The target was the bacterial lipoprotein-releasing system ATP-binding protein LolD.

Target sequence: MAERQTRGIIIEGLRKRYGAGETAVDALKGVDMAVSPGEVVGLIGPSGSGKTTLLKCLGAVIEPTAGRMTLGNDVIYDGKWRIKDLRALRRDRIGFIFQAPYLIPFLNVTDNVALLPMLAGHSDGESRTRAGELLEALDVAHRASAMPSQLSGGEQQRVAIARALANRPPVILADEPTAPLDSERALSVITILNAMAKQYETAIIVVTHDEKIIPTFRRIYRIRDGRTEETAGEGRSTEKPETGKPEEERA

Starting nanobody (VHH), numbered sequentially along the chain: QVQLQESGGGLVQPGGSLRLSCAASGFTSGSYILSWVRQAPGEGREWVSAIIPDNGTTYYADSVKGRFTIARDNVKNTLYLLMDSLKSDDTAVYYCARDKWNLELIKPQFIWGQGTQVTVSS

Predicted complex (target, then binder):
Amino acid sequence: MAERQTRGIIIEGLRKRYGAGETAVDALKGVDMAVSPGEVVGLIGPSGSGKTTLLKCLGAVIEPTAGRMTLGNDVIYDGKWRIKDLRALRRDRIGFIFQAPYLIPFLNVTDNVALLPMLAGHSDGESRTRAGELLEALDVAHRASAMPSQLSGGEQQRVAIARALANRPPVILADEPTAPLDSERALSVITILNAMAKQYETAIIVVTHDEKIIPTFRRIYRIRDGRTEETAGEGRSTEKPETGKPEEERA
Amino acid sequence: QVQLQESGGGLVQPGGSLRLSCAASGFTSGSYILSWVRQAPGEGREWVSAIIPDNGTTYYADSVKGRFTIARDNVKNTLYLLMDSLKSDDTAVYYCARDKWNLELIKPQFIWGQGTQVTVSS
């Protein structure tokens, strides 16, 4: 059994500068990150910290200025892009979850999930079979033929998570996935992400400032002034509390 | 800049036919979905038909299946909606839309045309 398999995502000395001369801004000043398959890690920081710039670099939406990015077993950036087709990279290797589900309104649930595999060159049958498996895993298969307008917000979110997993990406980037939600719904989303990361061996980075979910992470990258520091998180359970005595923290 | 211009609307008798056209200009390549959407007076927008140019797959709302045909001329970069057996219920402003669903952007981007009026009058 080979253990040198998929690594999720590894970022080494990543830098991003905007502009030139006196107006230049160093938004990222040497960021190091590593997230393994099966982990859900928080990326937390204030406005202006470089959080959004880092997210866009991780998603191959903007080009870093320097550093190294390894996605799964492939170096994708090393001072320059090592991948010729960045659209295919994003489609095939990076899952995205947004604050809003952004389902395509004229595709049913199954086809919303199956679209990305179809665009990657898989047959219609293969793509719909994959979609069905994911919809079952996300407890929304009973809505497979429904249109997005017929779904609750929670159902739409589960379909969006299925879509992010459709092409078996080594990494999923979740951008403020719980910000508009109350505490119960926010924790439900994180519970789903933890389960999906484990089940599909996907690295998930949750970019957030939402205090409701920050206690749930076991690992946190805190970004400030373009630099990251890893800290241990509380790792608080995301399961709904049952009747009984809360576990008491020691001071 | 991408611009969408619809044409071909007009007044037609029930059972008649029309062909709507949507010319695109300023268009850059990429993966996207092209669609027709209509809005009847006093109602919300209703999706009518879509085509995925990458693989040619077409979709139709149940209300128009068998009567309408979506087609694209790749040379002219023009989207068509061929409407047969028109009914008074088809009276609406028809819009051409593009949803750039590919991952050049982190989120979907929708672009709409100005619309063309179709009136089916008995």
């Amino acid at each position: 059994m080979a253990e040198r398999q998929t690594r999720g995502i590894i970022i080494e000395g990543l830098r991003k500068r905007y502009g030139a001369g006196e107006t230049a801004v160093d938004a990222l000043k040497g960021v190091d990150m590593a997230v393994s398959p099966g982990e859900v890690v928080g990326l937390i920081g204030p406005s202006g910290s470089g959080k959004t710039t880092l997210l866009k670099c991780l998603g191959a939406v903007i080009e870093p200025t320097a550093g190294r990015m390894t996605l799964g077993n492939d170096v994708i950036y090393d001072g320059k892009w090592r991948i010729k087709d960045l659209r295919a990279l994003r489609r095939d290797r990076i899952g995205f979850i947004f604050q809003a589900p952004y389902l395509i309104p004229f595709l049913n649930v199954t086809d919303n999930v199956a679209l990305l595999p179809m665009l990657a060159g898989h047959s219609d049958g293969e793509s719909r079979t994959r979609a069905g498996e994911l919809l079952e895993a996300l407890d929304v298969a009973h809505r497979a033929s429904a249109m997005p307008s017929q779904l609750s917000g929670g159902e739409q979110q589960r379909v969006a998570i299925a879509r992010a997993l459709a092409n078996r990406p080594p990494v999923i980037l979740a951008d403020e996935p719980t910000a508009p939600l109350d505490s119960e719904r926010a924790l439900s989303v994180i519970t789903i992400l933890n389960a999906m990361a484990k089940q599909y061996e996907t690295a998930i980075i949750v970019v957030t400032h939402d205090e409701k979910i920050i206690p749930t992470f076991r690992r946190i990258y805190r970004i400030r002034d373009g630099r990251t520091e890893e800290t241990a998180g509380e790792g608080r359970s995301t399961e709904k509390p049952e009747t009984g005595k809360p576990e008491e923290e020691r001071a | 800049q991408v611009q969408l211009q619809e044409s071909g609307g007009g007044l037609v008798q029930p059972g008649g036919s029309l062909r709507l056209s949507c010319a695109a200009s300023g268009f850059t390549s990429g993966s996207y979905i092209l669609s027709w959407v209509r809005q009847a007076p006093g109602e919300g927008r209703e999706w009518v038909s879509a085509i995925i140019p990458d693989n040619g797959t077409t979709y139709y709302a149940d209300s128009v299946k068998g009567r309408f045909t979506i087609a694209r001329d790749n040379v002219k970069n023009t989207l068509y909606l061929l409407m047969d057996s028109l009914k008074s219920d088809d009276t609406a402003v028809y819009y051409c839309a593009r949803d750039k669903w590919n991952l050049e952007l982190i989120k979907p981007q929708f672009i709409w045309g100005q619309g063309t009026q179709v009136t089916v009058s008995s």

All structures and binding effects here were computed, and would need experiments to confirm them.

Trial 1 was I52V in CDR2, where the isoleucine rested against the target's helix residue L115. Predicted binding was weaker, so the starting design remained the incumbent. The variant could not be placed reliably on the target. Valine is one carbon smaller and may have fallen short of L115.

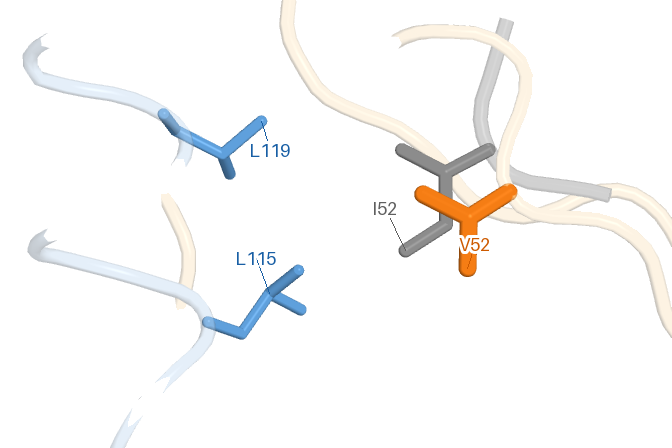
Binder mutation I52V beside target L115 and L119, with the old side chain gray, the new one orange and target residues blue. In every panel, a dashed line is a polar contact in that particular model; a bond that most other predictions lack is treated as absent in the text.

Trial 2 made W101V in CDR3, replacing a tryptophan that lay against target I104 and L115. It ranked about level with the incumbent and was not kept. V101 only grazed those two residues, while the binder's framework W47 picked up target P105. Apparently the large ring was dispensable, or the added contact offset its loss.

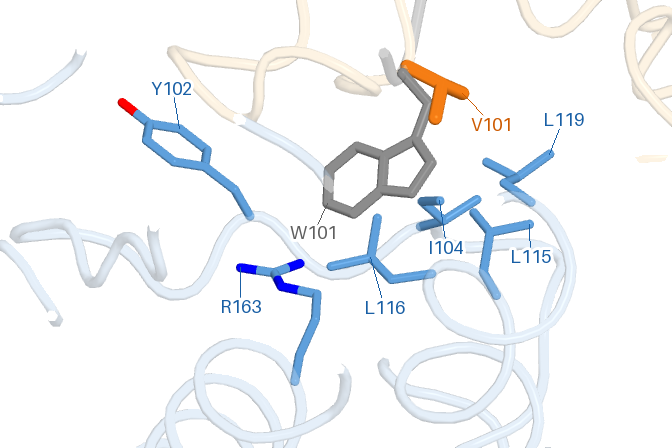
Binder mutation W101V, with surrounding target residues including I104, L115 and R163.

In trial 3, I33V shortened a CDR1 side chain that contacted I104 and F106 in a target loop. This variant ranked lower and was dropped. There was no dependable pose to inspect, but the extra carbon of isoleucine may have been needed to fit snugly against those hydrophobic residues.

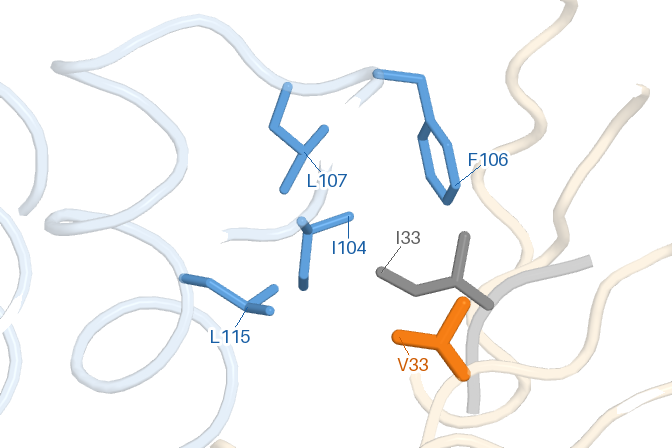
Binder mutation I33V near target I104, F106, L107 and L115.

Trial 4 combined framework S35Y with N55D in CDR2. The serine had only brushed target F106, and the asparagine had been similarly marginal at target M118. The pair gave weaker predicted binding, and neither mutation was retained. No trustworthy binding orientation emerged. Tyrosine might have crowded its neighbours, or aspartate might have suited the nonpolar surface poorly, but the two effects could not be separated.

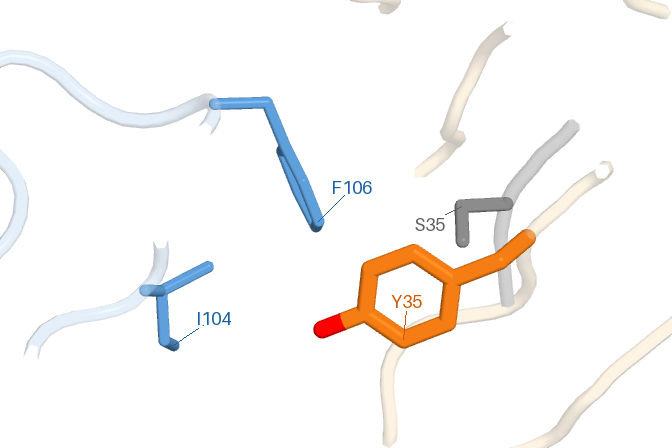
Binder mutation S35Y next to target I104 and F106.

Trial 5 tested N55I alone, changing the same asparagine at the edge of target M118. Predicted binding became far stronger, making this the new incumbent. I55 nestled against both M118 and L119 of the target. In CDR3, binder L105 gained target V61 and F96, while binder I106 lost target F98. The likely explanation was that a branched hydrocarbon covered the greasy helix surface better than a polar amide, which must shed water to be buried.

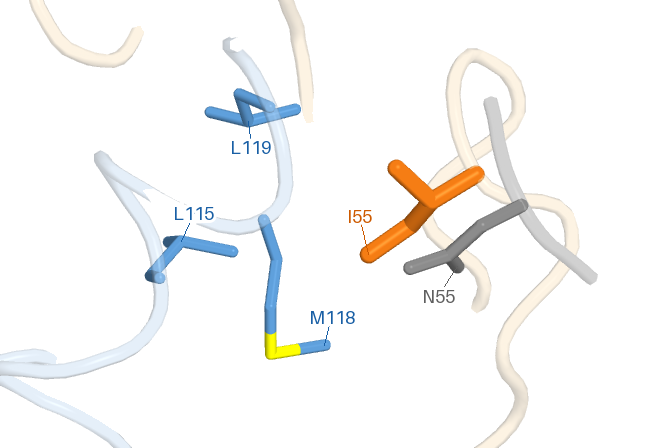
Binder mutation N55I alongside target L115, M118 and L119.

With I55 carried forward, trial 6 introduced L105V in CDR3, where the leucine touched target G59, V61 and F96. The ranking hardly moved, and the incumbent stayed. V105 contacted target F96 and F98, and binder E104 gained a salt bridge to target R87. This looked like an exchange of one set of contacts for another of similar value.

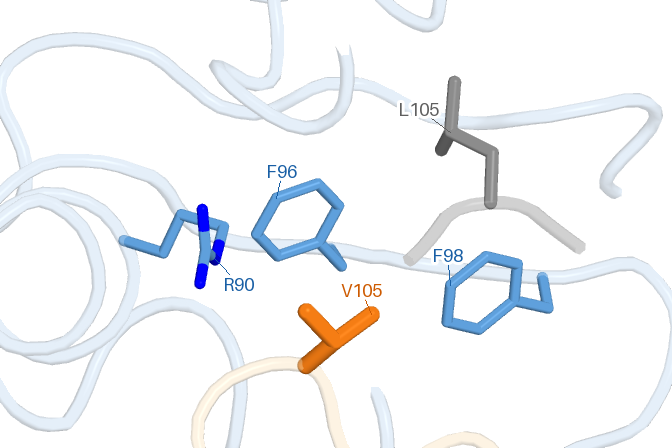
Binder mutation L105V near target R90, F96 and F98, with the old binder overlaid on the new pose.

Trial 7 paired I55D with L103T. In the incumbent, I55 covered target M118 and L119, whereas CDR3's L103 by then only skimmed target R90. The double mutant ranked far lower and was discarded. Its placement on the target was too uncertain to read contacts from. Putting a charge on the hydrophobic patch was a plausible cause, consistent with trials 4 and 5, although the threonine could also have contributed.

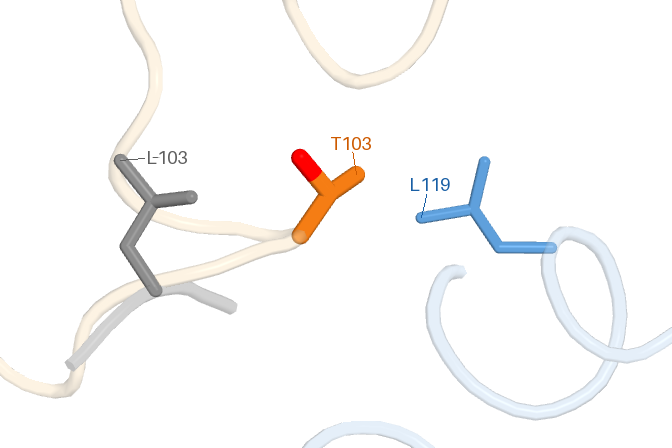
Binder mutation L103T with target L119, the variant superimposed on the earlier design's pose.

Trial 8 made L103H by itself, replacing that leucine and its glancing contact with target R90. The result was far weaker predicted binding, so leucine stayed. H103 sat against target R91 and L116, and binder L105 added target F98. Those gains did not explain the drop. One possibility was that a polar ring fitted poorly between an arginine and a leucine.

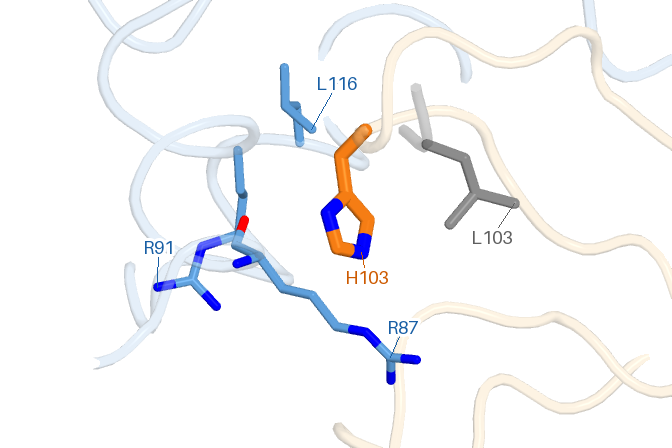
Binder mutation L103H among target R87, R91 and L116.

Trial 9 was L105I, swapping the leucine on target G59, V61 and F96 for its isomer. Predicted binding was essentially unchanged, and the mutation was not adopted. Like valine before it, isoleucine met target F96 and F98. Together, the two trials suggested that this position accepted aliphatic side chains of several shapes.

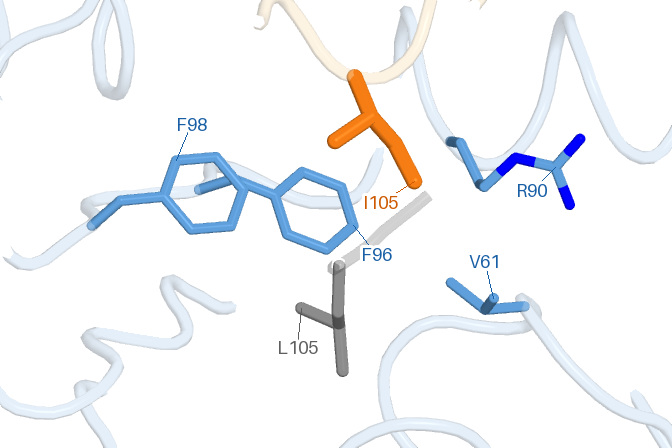
Binder mutation L105I near target V61, R90, F96 and F98, with the old binder overlaid on the new pose.

Trial 10 brought together D54E in CDR2 and W101D in CDR3. In the incumbent, D54 leaned on target L119, and W101 on target I104 and R163. This variant ranked higher, and both mutations were carried forward. E54 still touched L119, D101 had no lasting contact with the target, and the nanobody shifted its pose.

In the new arrangement, binder G30 made a backbone hydrogen bond to target R87, and binder Y32 reached target L119. Binder L105 left target V61 and F96 for L115, while binder Y59 lost target L107. Removing the bulky tryptophan may have let the loops settle differently, or the longer glutamate may have helped. Neither mutation was tested alone, so the gain belonged to the pair.

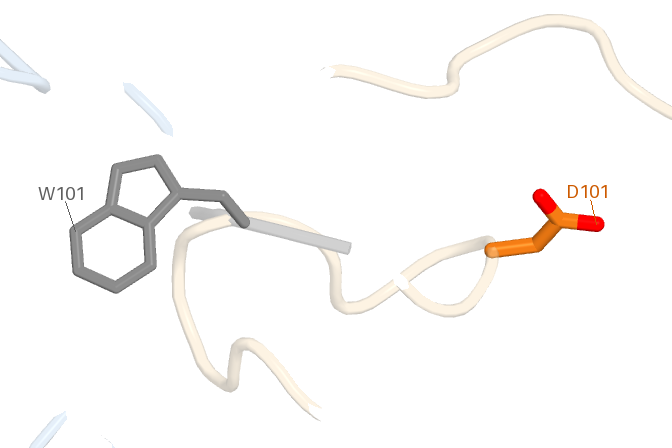
Binder mutation W101D, with the old binder overlaid on the new pose and no target residue near enough to draw.

Trial 11 placed T57Y in CDR2, at a threonine with no consistent target contact. Predicted binding was stronger, and the variant took over as incumbent. Y57 lay against target F106 and L107. The larger aromatic side chain probably spanned a gap that threonine could not, covering the leucine that binder Y59 had left in the previous trial.

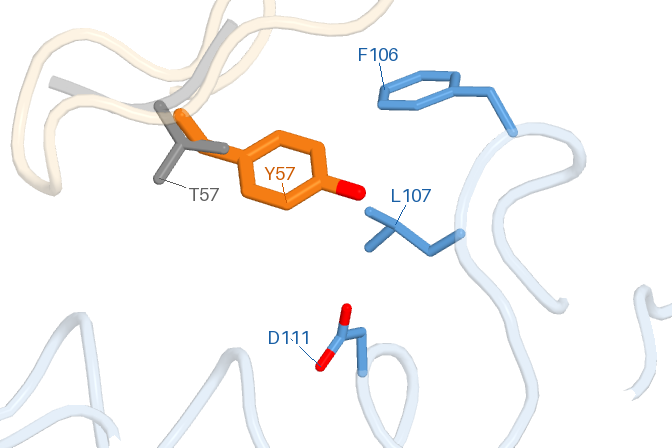
Binder mutation T57Y beside target F106, L107 and D111.

In trial 12, E104G removed a CDR3 side chain that had no persistent partner on the target in the incumbent. The two designs ranked about equally, and glutamate was retained. Glycine made no stable contact either, suggesting that the charge at this position contributed little in the shifted pose.

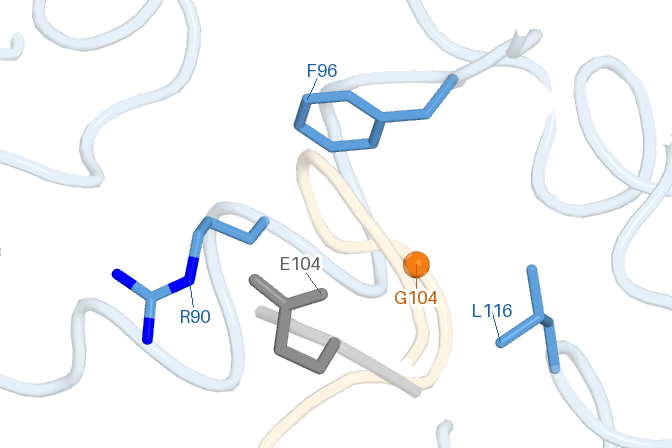
Binder mutation E104G with target R90, F96 and L116, the old binder superimposed on the new pose.

Trial 13 tried F110W, enlarging a CDR3 aromatic residue that did not regularly touch the target. It made no appreciable difference to predicted binding, so the incumbent held. W110 also stayed off the interface. Elsewhere, binder E104 came against target R87 and binder P108 lost target I104, changes that may have roughly cancelled.

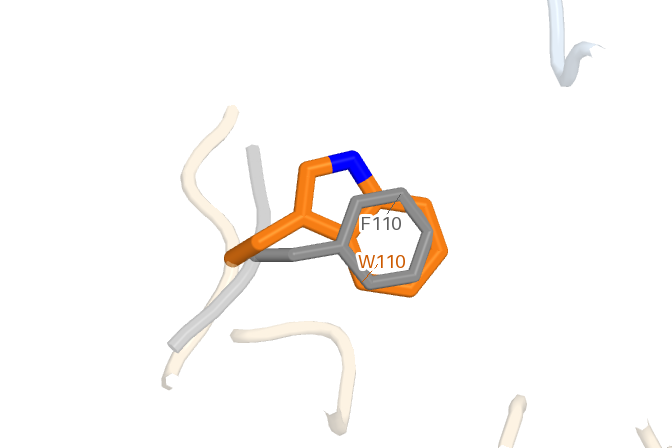
Binder mutation F110W, with no target residue close enough to be shown.

Trial 14 was Y59W in CDR2, where the tyrosine rested on target F106. It ranked lower than the incumbent and was set aside. W59 kept the contact with F106 and added a hydrogen bond to that residue's backbone, so the contacts did not account for the result. Perhaps the wider ring was harder to accommodate among the other binder side chains around F106.

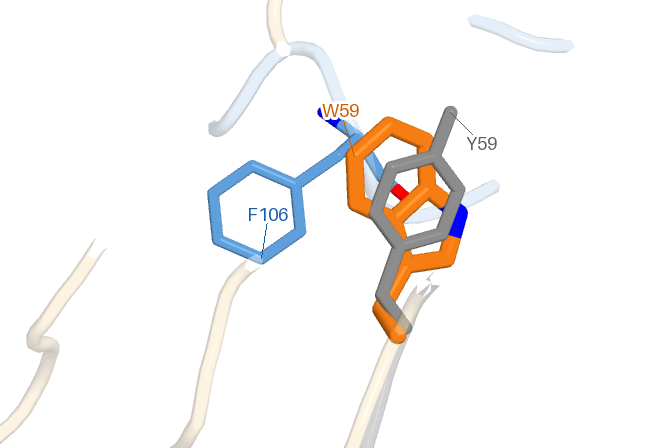
Binder mutation Y59W next to target F106.

The best design overall came from trial 11. It carried D54E, N55I, T57Y and W101D, had a confidently modelled interface, and ranked far higher than the starting nanobody.

Final sequence: QVQLQESGGGLVQPGGSLRLSCAASGFTSGSYILSWVRQAPGEGREWVSAIIPEIGYTYYADSVKGRFTIARDNVKNTLYLLMDSLKSDDTAVYYCARDKDNLELIKPQFIWGQGTQVTVSS

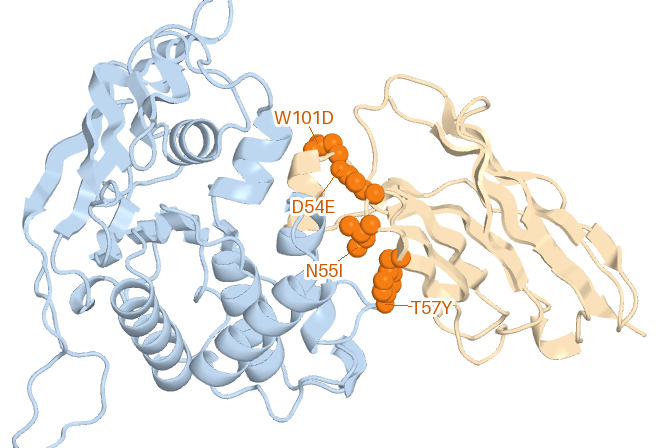
The whole final complex, with LolD pale blue, the nanobody pale orange and the side chains changed from the start as orange spheres.

For a binder to this face of LolD, the predictions favored well-fitted hydrophobic coverage of three areas. On the target helix bearing L115, L116, M118 and L119, that meant aliphatic side chains at binder 52, 55 and 105. Isoleucine at 55 gave the largest predicted gain, and isoleucine outranked valine at 52. On the target loop from I104 to L107, the favored arrangement was binder I33 and the small A50 alongside aromatic W47, Y57 and Y59. Around target V61, F96, F98 and Y102, CDR3 supplied L103, I106, K107 and P108, of which only L103 was varied.

Polar contacts complemented this packing in the final model. Binder Y32 hydrogen-bonded to target R87 and R91, binder E54 formed a salt bridge with R87, and binder I106 made a backbone hydrogen bond with target R163, although their individual contributions were not isolated. Binder position 101 did not need tryptophan, and the mutations tried at 104 and 110 mattered little.

The predictions argued against trimming binder I33 or I52, putting histidine at 103, or enlarging Y59 to tryptophan. Aspartate at 55, tyrosine at 35 and threonine at 103 were also suspect, though each appeared only in double mutants. Above all, they favored keeping the existing hydrophobic fit and extending it with side chains that reached nearby nonpolar surface, as I55 and Y57 did.